The target was the protein component of ribonuclease P from Bacteroidota, part of the enzyme that trims the 5′ leader from precursor tRNAs.

Target sequence: MSQTFQKTEILKSKTVFGELVQKGASTKKHPFVLLWKKMENSQEFPIRIAFSVSKKRFPLAVDRNAMKRKIREIYRLNKNNWYAKLDANYAVLLIYTSNEKRKTAEMETQLKKVFDLFLSHAEPNC

The binder was a nanobody that began as: QVQLVESGGGSVQAGGSLRLSCAASGNTDDVALMGWFRQAPGKEREGVAALRDAVGATYYADSVKGRFTVSLDNAKNTVYLQMNSLKPEDTALYYCAARVDYTGGSMLDPSAYDYWGQGTQVTVSA

The two are predicted to dock like this:
Amino acid sequence: MSQTFQKTEILKSKTVFGELVQKGASTKKHPFVLLWKKMENSQEFPIRIAFSVSKKRFPLAVDRNAMKRKIREIYRLNKNNWYAKLDANYAVLLIYTSNEKRKTAEMETQLKKVFDLFLSHAEPNC
Amino acid sequence: QVQLVESGGGSVQAGGSLRLSCAASGNTDDVALMGWFRQAPGKEREGVAALRDAVGATYYADSVKGRFTVSLDNAKNTVYLQMNSLKPEDTALYYCAARVDYTGGSMLDPSAYDYWGQGTQVTVSA
């Protein structure tokens, strides 16, 4: 399975984004919060994902974009392992909630933990 | 474990204001929702307000909308409930509560919350 991150894996719908914020299910492993919603429509990949870093926590756009790129790269390298465990389609918002930059290895450990929690809640019988 | 300690309760005349505080400690990194609940004598505990920590989304019981505001100070791990235009009907023991995960249902359902404070009394005189 290719590890490329394709445009059809990106969550772009403002409506779905708003639904995630207001009513989406959530789980947390600091520094990550994962909001998720089961989707009724077909998707090419099991997850459509958006990444968020707060303007308040990182006021410079270059810092936010650098953090988002790092998080996307970790996601790209791991996503196929999570896709293989999903029977349904999801929209996901992944939020970085720390004001501190962190080493990639620490971020990868915690991102894997938050996705494991998501899997256990979304598909508890898998 | 999460420990929650409420403060700021007291007696006030109708039309007055109070601000409740809830200091959270312990494994707060895993908390998805913080909420305020209340129980009047002879009544069941009911949801008042809740906040999704990571996104700042807020939820209010219809009876308090426009009068109460929930907020979070991340630096102090403290949730506030600003109560304005208080009525005698707001007299109750007020509890802070925390929920580890959110997988659906009402944000104000007390049966879904994992950790509870001991409560602070609010008394509103006519």
């Amino acid at each position: 399975m290719s590890q490329t991150f394709q445009k059809t894996e990106i969550l772009k719908s403002k409506t779905v984004f708003g639904e995630l914020v207001q009513k989406g299910a959530s789980t947390k492993k600091h520094p990550f919060v994962l909001l998720w919603k089961k989707m009724e429509n077909s998707q090419e990949f099991p997850i459509r994902i958006a990444f968020s870093v707060s303007k308040k926590r990182f006021p410079l756009a270059v810092d936010r974009n650098a953090m988002k790129r790092k998080i996307r790269e970790i996601y790209r390298l791991n996503k196929n392992n999570w896709y293989a465990k999903l029977d349904a389609n999801y929209a996901v918002l992944l939020i970085y909630t720390s004001n501190e930059k962190r080493k990639t290895a620490e971020m990868e450990t915690q991102l894997k933990k938050v996705f494991d929690l998501f899997l256990s809640h979304a598909e508890p019988n898998c | 474990q999460v420990q929650l300690v409420e403060s700021g309760g007291g007696s006030v005349q109708a039309g007055g204001s109070l601000r409740l505080s809830c200091a959270a400690s312990g494994n707060t990194d895993d908390v998805a929702l913080m909420g305020w609940f209340r129980q009047a004598p002879g009544k069941e505990r009911e949801g008042v307000a809740a906040l999704r920590d990571a996104v700042g989304a807020t939820y209010y019981a219809d009876s308090v909308k426009g009068r109460f505001t929930v907020s979070l100070d991340n630096a102090k791990n403290t949730v506030y409930l600003q109560m304005n235009s208080l009525k005698p009907e707001d007299t109750a023991l007020y509890y802070c509560a925390a929920r580890v995960d959110y997988t659906g249902g009402s944000m104000l359902d007390p049966s879904a919350y994992d950790y509870w404070g001991q409560g602070t009394q609010v008394t509103v005189s006519a």

The site centered on target residues Leu20 to Lys28, where a helix ended and turned into a strand, and took in parts of the neighboring strands, loops and C-terminal helix. Residues are numbered sequentially along each chain, without an antibody scheme. All structures and shifts in binding were computed, and none was measured.

In the starting design, CDR1 lay by target Lys29 and His30, CDR2 reached across the helix end, and CDR3 ran along the strand and touched target His121. Each variant was built on the current lead, the best design up to that point, and compared with it.

## Variant 1

Tyr102Phe in CDR3 left predicted affinity about the same and was not kept. Like tyrosine, phenylalanine rested against target Gly24 and Ala25 and paired its backbone with target Ser26, so these contacts did not need the hydroxyl. Elsewhere, binder Val31 gained a backbone hydrogen bond to target Lys28, while binder Asp53 and Asp101 lost polar contacts.

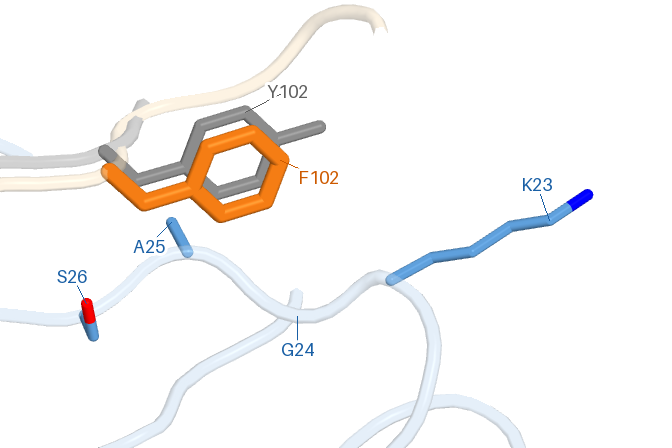
Tyr102Phe is shown with the old side chain in gray, the new one in orange and target Lys23 to Ser26 in blue. Here and below, any dashes link polar atoms that lie close in one sampled model; the text goes by what most predictions agree on, which may be fewer bonds.

## Variant 2

Asp29Glu in CDR1 was predicted to be tolerated, without benefit. The longer acid still leaned on target His30 and added a backbone hydrogen bond to target Lys28. The starting design remained the current lead.

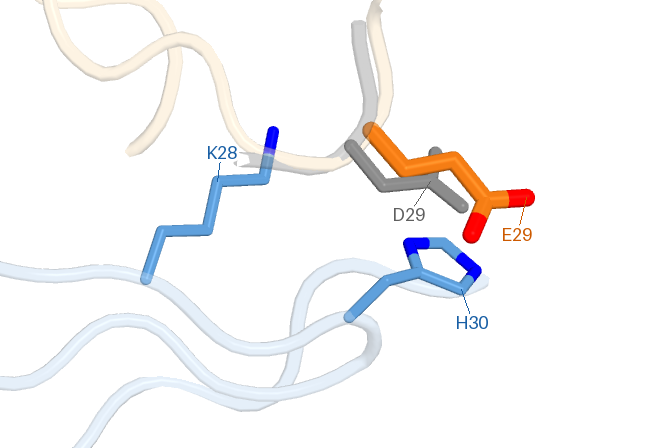
Asp29Glu appears beside target Lys28 and His30.

## Variant 3

Gly56Asp/Gly104Ser made little difference to predicted binding and was set aside. Neither glycine had held a steady contact. In CDR2, the new Asp56 formed a salt bridge with target Lys56, while Ser104 in CDR3 only grazed target Ala25. Binder Asp53 switched from target Lys28 to target Lys56, and hydrogen bonds to target Ser26 and Thr27 disappeared, so gains and losses may have canceled.

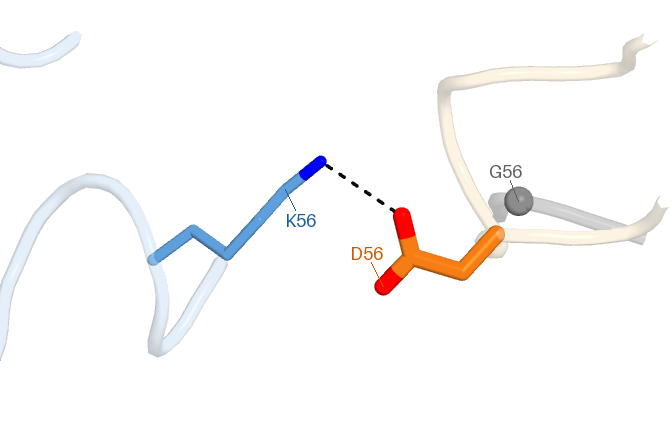
Gly56Asp is drawn with target Lys56.

## Variant 4

Asp30Ser/Arg52Thr was a far poorer predicted binder and was dropped. Binder Asp30 had formed a salt bridge with target Lys29, and Arg52 in CDR2 had hydrogen-bonded to target Ser26 and the backbone of target Leu20, Val21 and Gly24. The variant could not be placed reliably. Threonine was probably too short to reach the helix end, though the lost salt bridge may also have mattered.

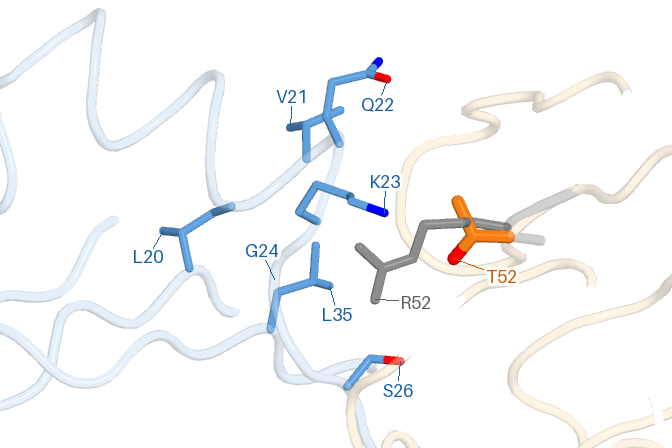
Arg52Thr is laid onto the earlier pose, near target Leu20 to Gly24, Ser26 and Leu35.

## Variant 5

With Ala54Ile/Tyr59Thr/Tyr102Val, predicted binding was weaker, and the current lead stood. Binder Ala54 had touched target Val33, while the two tyrosines had covered target Gln22, Gly24 and Ala25. No dependable pose emerged. Trading both rings for small branched side chains plausibly removed packing surface, but the three effects could not be separated.

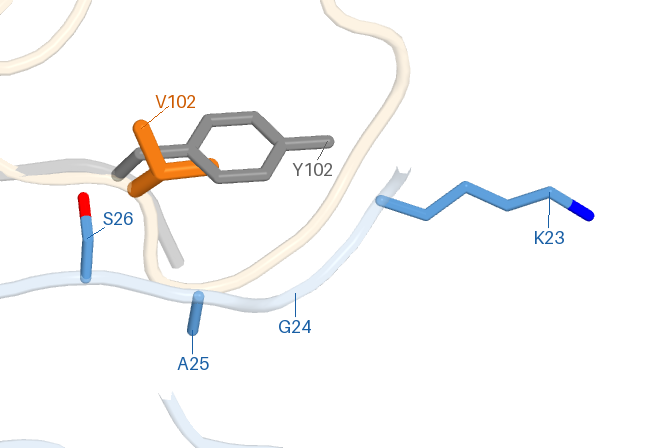
Tyr102Val is shown alongside target Lys23 to Ser26.

## Variant 6

Asp101Leu/Gly104Ser in CDR3 was expected to enhance affinity and became the current lead. Leucine stayed against target His121 but gave up the aspartate's hydrogen bonds to that residue and target Thr27. Binder Arg52 also lost its bond to target Ser26, and the new serine made no lasting contact. Leucine may have been cheaper than a charged group to bury here, although neither change was tested alone.

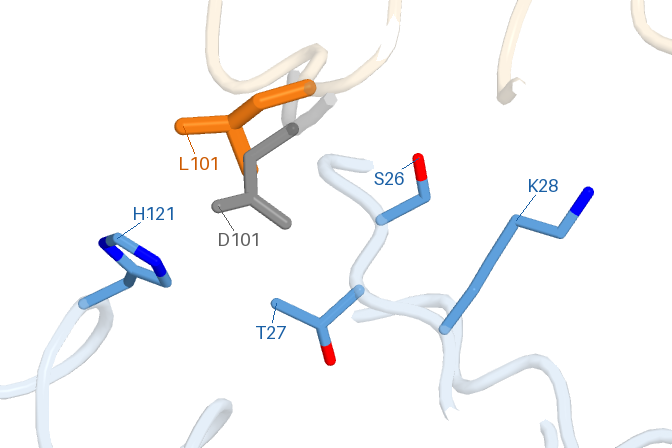
Asp101Leu appears with target Ser26, Thr27, Lys28 and His121.

## Variant 7

Asp29Arg/Asp30Phe in CDR1 was predicted to be severely damaging and was discarded. Binder Asp29 had contacted target Lys28 and His30, while its neighbor only brushed target Lys28 and Lys29. The variant's placement was uncertain, but replacing two acids with a cation and a bulky ring may have suited this basic patch poorly.

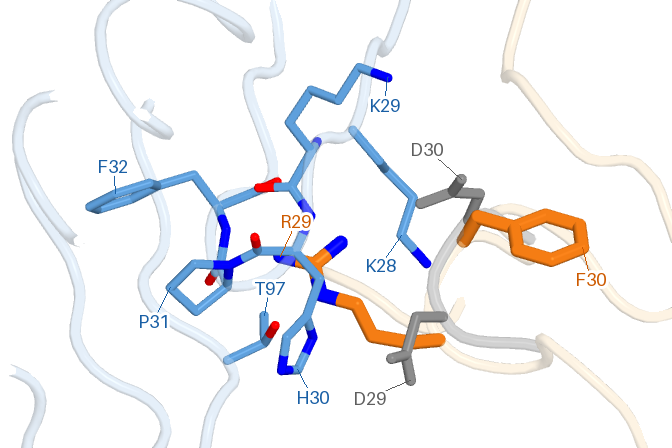
Asp29Arg/Asp30Phe is overlaid on the earlier pose beside target Lys28 to Phe32 and Thr97.

## Variant 8

Met34Asp in CDR1 gave higher predicted affinity and was carried forward. Neither residue made steady contact with the target, but the pose shifted. Binder Arg52 now lay against target Leu35, binder Tyr59 hydrogen-bonded to the backbone of target Val21, and binder Leu101 paired backbones with target Ser26. Binder Asp29 lost its contacts, and the arginine released target Leu20.

The effect was presumably indirect, and the contacts did not reveal its cause. This position usually points into a nanobody's core, so an aspartate there could carry a folding cost.

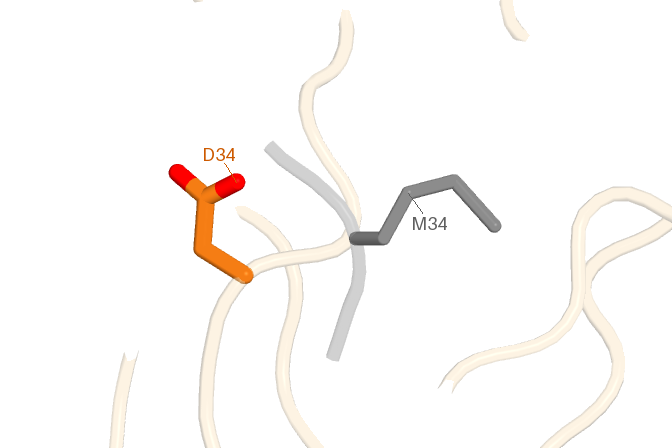
Met34Asp is shown with no target residue close enough to draw.

## Variant 9

Predicted binding was much weaker for Tyr102Phe/Gly105Arg/Ser106Tyr, which was not kept. In the shifted pose, binder Tyr102 had touched target Thr27 and His121, binder Gly105 had paired backbones with target Lys23, and binder Ser106 had hydrogen-bonded to target Gln22. No reliable pose was found for the variant. Because Tyr102Phe had been tolerated earlier, crowding by the other two side chains seemed the likelier cause.

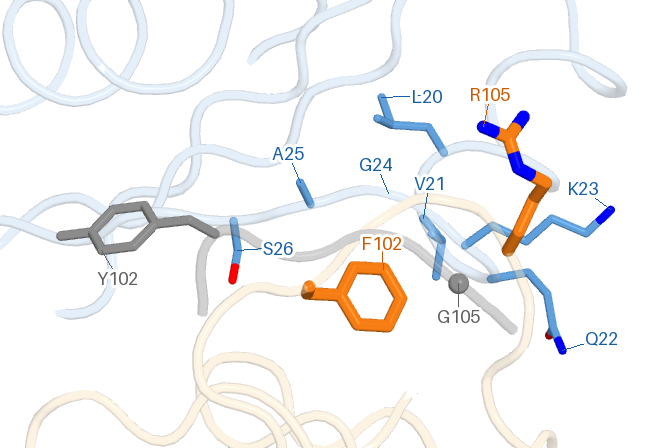
Tyr102Phe and Gly105Arg are laid onto the earlier pose along target Leu20 to Ser26.

## Variant 10

Ala112Ser in CDR3 was predicted to be neutral and was not adopted. Neither side chain engaged the target, which fitted the lack of effect.

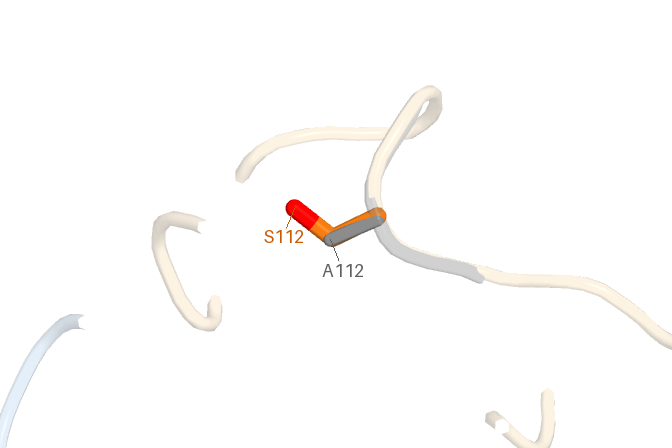
Ala112Ser is shown with no target residue in drawing range.

## Variant 11

Leu101Asp/Gly105Asp was expected to reduce affinity and was rejected. Binder residue 101 moved its backbone pairing from target Ser26 to Lys28 and formed a salt bridge with target Lys29, while binder residue 105 lost its bond to target Lys23. CDR1 regained contacts, but CDR2 lost some with target Val21, Leu35 and Ile95. The new charge pair apparently did not repay the looser hold around the helix end.

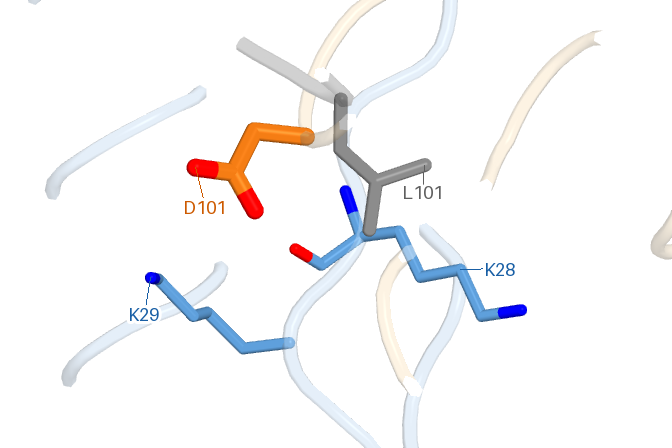
Leu101Asp is shown by target Lys28 and Lys29, with the old binder laid onto the new pose.

## Variant 12

Ala54Tyr/Tyr59Asn/Tyr102Phe had far lower predicted affinity and went no further. Binder Tyr54 met target Thr97 instead of Val33, and binder Asn59 lost the tyrosine's hold on target Val21 and Gln22. Binder Phe102 moved to target Gly24 and took over the pairing with target Ser26 from binder Leu101. Added bulk at one CDR2 position and a missing ring at another may together have unseated the loops.

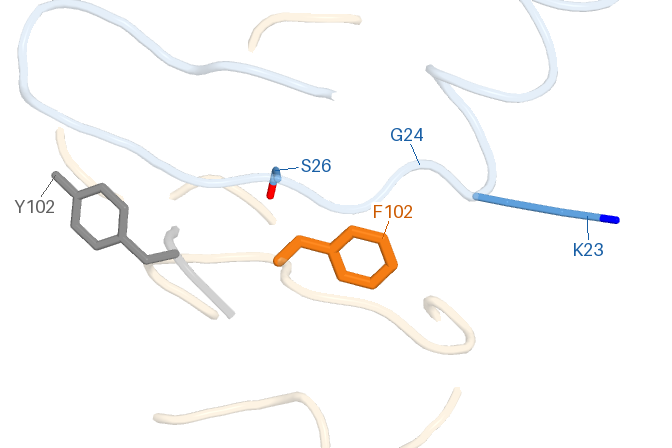
Tyr102Phe appears by target Lys23, Gly24 and Ser26, with the old binder overlaid on the new pose.

## Variant 13

Ala32Ser/Gly56Asp/Thr103Asn was a better predicted binder and took over as the current lead. Where glycine had made no steady contact, binder Asp56 hydrogen-bonded to target Ser54 and lay against target Lys56. Binder Asp53 gained a salt bridge with target Arg57. The serine stayed off the interface, and the asparagine, like the threonine, only skimmed it. Matching acids to this basic loop was a plausible explanation, though Gly56Asp was never isolated and had brought no net gain in Variant 3.

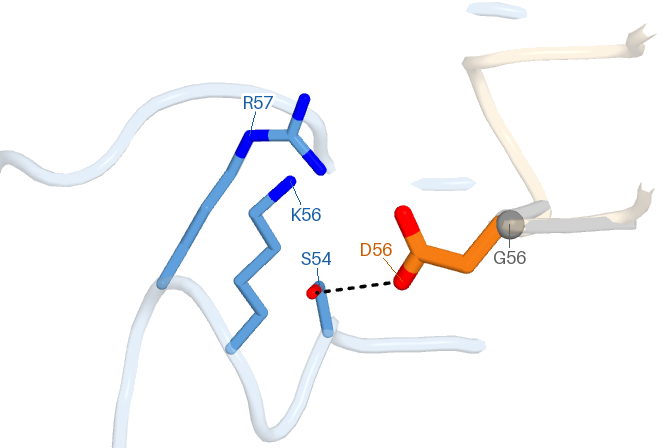
Gly56Asp is drawn with target Ser54, Lys56 and Arg57.

## Variant 14

Arg52Lys/Val55Leu/Met107Ile was predicted to be damaging, so the current lead stayed. Binder Leu55 preserved the packing against target Val21 and Ile95, and binder Ile107 the backbone pairing with target Gln22. Lysine still bonded to the backbone of target Val21 but lost target Gly24 and Leu35. This suggested that a single amine could not replace arginine's broad guanidinium group, though the other changes may have contributed.

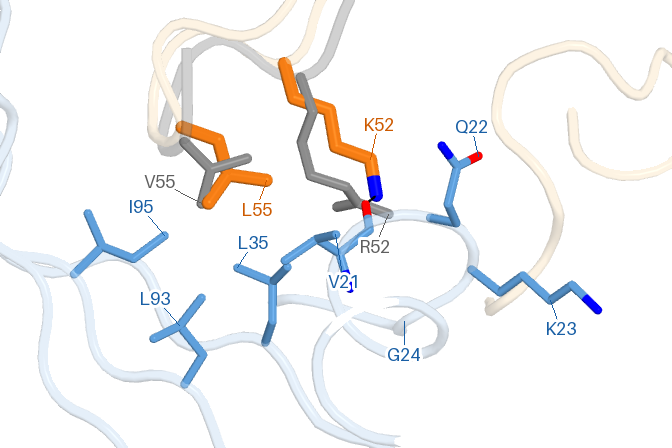
Arg52Lys and Val55Leu appear among target Val21 to Gly24, Leu35, Leu93 and Ile95.

## Variant 15

Tyr59Phe in CDR2 was predicted to be advantageous and was adopted. The ring gave up its hydrogen bond to the backbone of target Val21 and packed against that residue as well as target Gln22. Binder Arg52 and Ala54 gained contacts with target Val21 and Ile95, respectively. Removing the hydroxyl probably let CDR2 settle more closely onto this nonpolar patch.

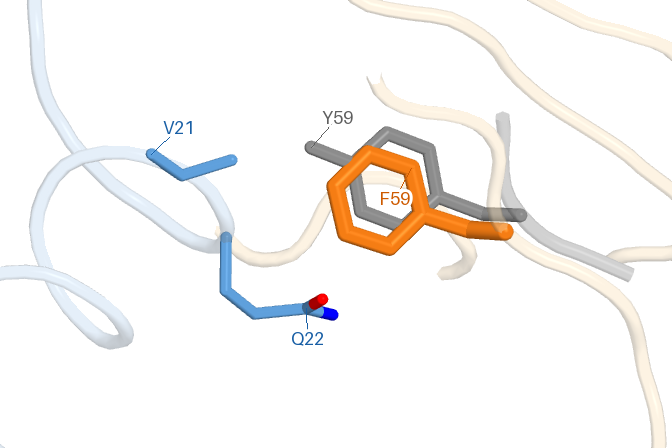
Tyr59Phe is shown next to target Val21 and Gln22.

## Variant 16

Predicted affinity was essentially unchanged by Asp29Gly/Ser106Asp, which was not retained. Binder residue 29 scarcely reached target Lys28 in either form. Binder Asp106 kept the serine's hydrogen bond to target Gln22 and added some packing, so either small polar residue seemed to serve.

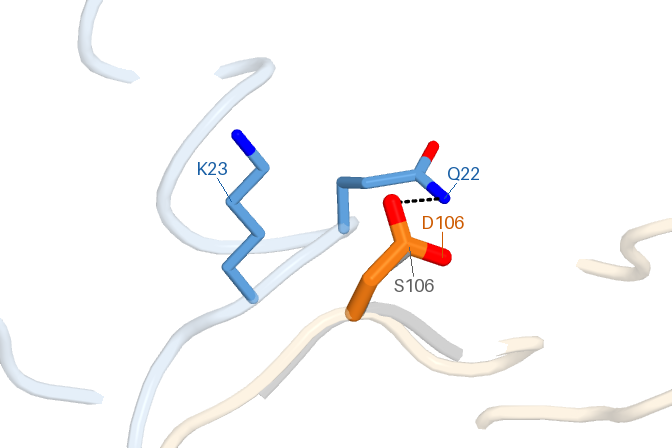
Ser106Asp appears beside target Gln22 and Lys23.

## Variant 17

Tyr102Thr was a comparable predicted binder and did not replace the current lead. Threonine still touched target His121, although this position's backbone pairing with target Ser26 was lost. The ring appeared dispensable here, perhaps because binder Leu101 also held the strand.

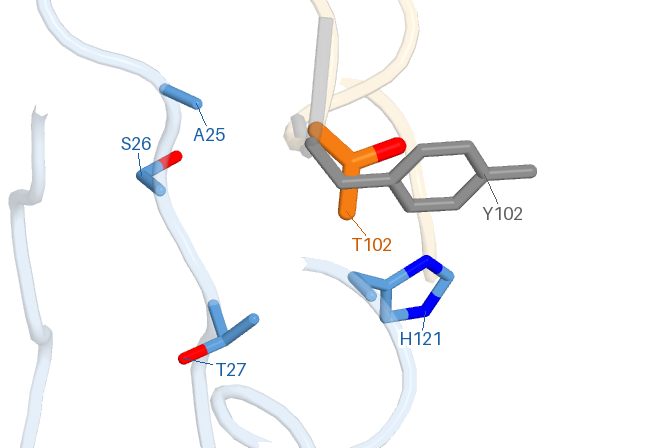
Tyr102Thr is drawn with target Ala25, Ser26, Thr27 and His121.

## Variant 18

Arg52Leu was expected to reduce affinity sharply and was discarded. Leucine kept contact with target Val21 but lost target Leu35 and the hydrogen bonds to the backbone of target Val21 and Gly24. The salt bridge from binder Asp56 to target Lys56 also vanished. This single change isolated the arginine's importance, which likely came from donating hydrogen bonds to exposed carbonyls at the helix end.

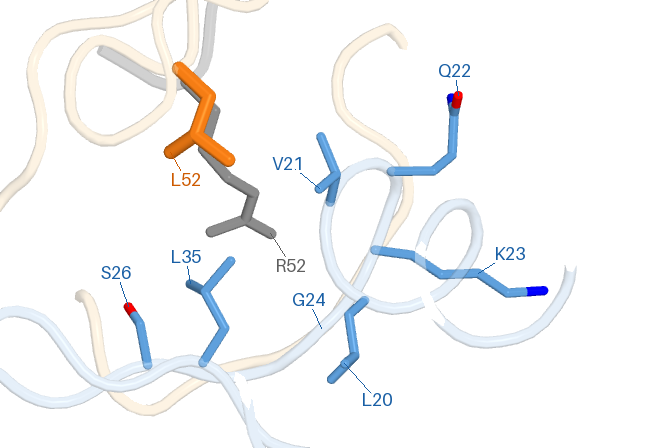
Arg52Leu is shown near target Leu20 to Gly24, Ser26 and Leu35.

## The final design

The best design was Variant 15, which carried Ala32Ser/Met34Asp/Gly56Asp/Tyr59Phe/Asp101Leu/Thr103Asn/Gly104Ser. Its predicted binding was far stronger than that of the starting design, and its interface was modeled with confidence.

Final sequence: QVQLVESGGGSVQAGGSLRLSCAASGNTDDVSLDGWFRQAPGKEREGVAALRDAVDATFYADSVKGRFTVSLDNAKNTVYLQMNSLKPEDTALYYCAARVLYNSGSMLDPSAYDYWGQGTQVTVSA

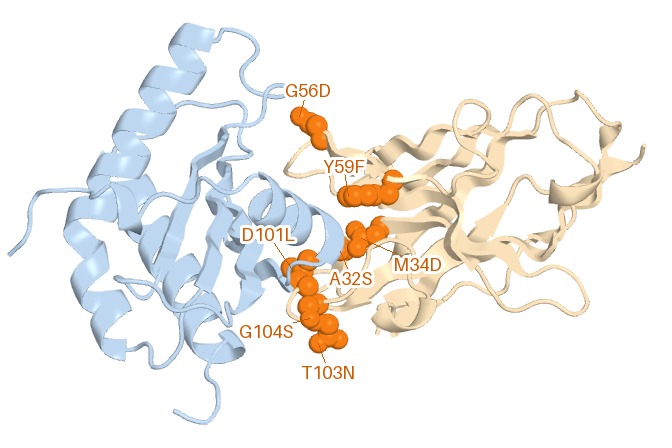
The whole final complex shows the target in pale blue, the binder in pale orange and the side chains that differ from the start as orange spheres.

## What this target wants

The predictions favored a binder anchored by CDR2 at the helix end. The clearest requirement was arginine at binder position 52, bonding to the backbone of target Val21 and Gly24 while lying against target Leu35. Around it, compact nonpolar residues at binder positions 54 and 55 covered target Val21, Val33 and Ile95, and phenylalanine was preferred to tyrosine at binder position 59. Acids at binder positions 53 and 56 complemented the basic loop around target Lys56.

CDR3 held on largely through its backbone, pairing positions 101 and 102 with target Ser26, 105 with target Lys23, and 107 with target Gln22. The favored loop had leucine at 101, glycine at 105 and a small polar residue at 106, while 102 was permissive. Binder Asp34 improved predicted binding without a steady target contact, and its effect on folding would need checking.

The predictions argued most directly against replacing binder Arg52. On the weaker evidence of combined changes, they also disfavored bulk at binder positions 54, 105 and 106, loss of the ring at 59, acids at both 101 and 105, and an arginine and phenylalanine pair at 29 and 30 near the target's lysines.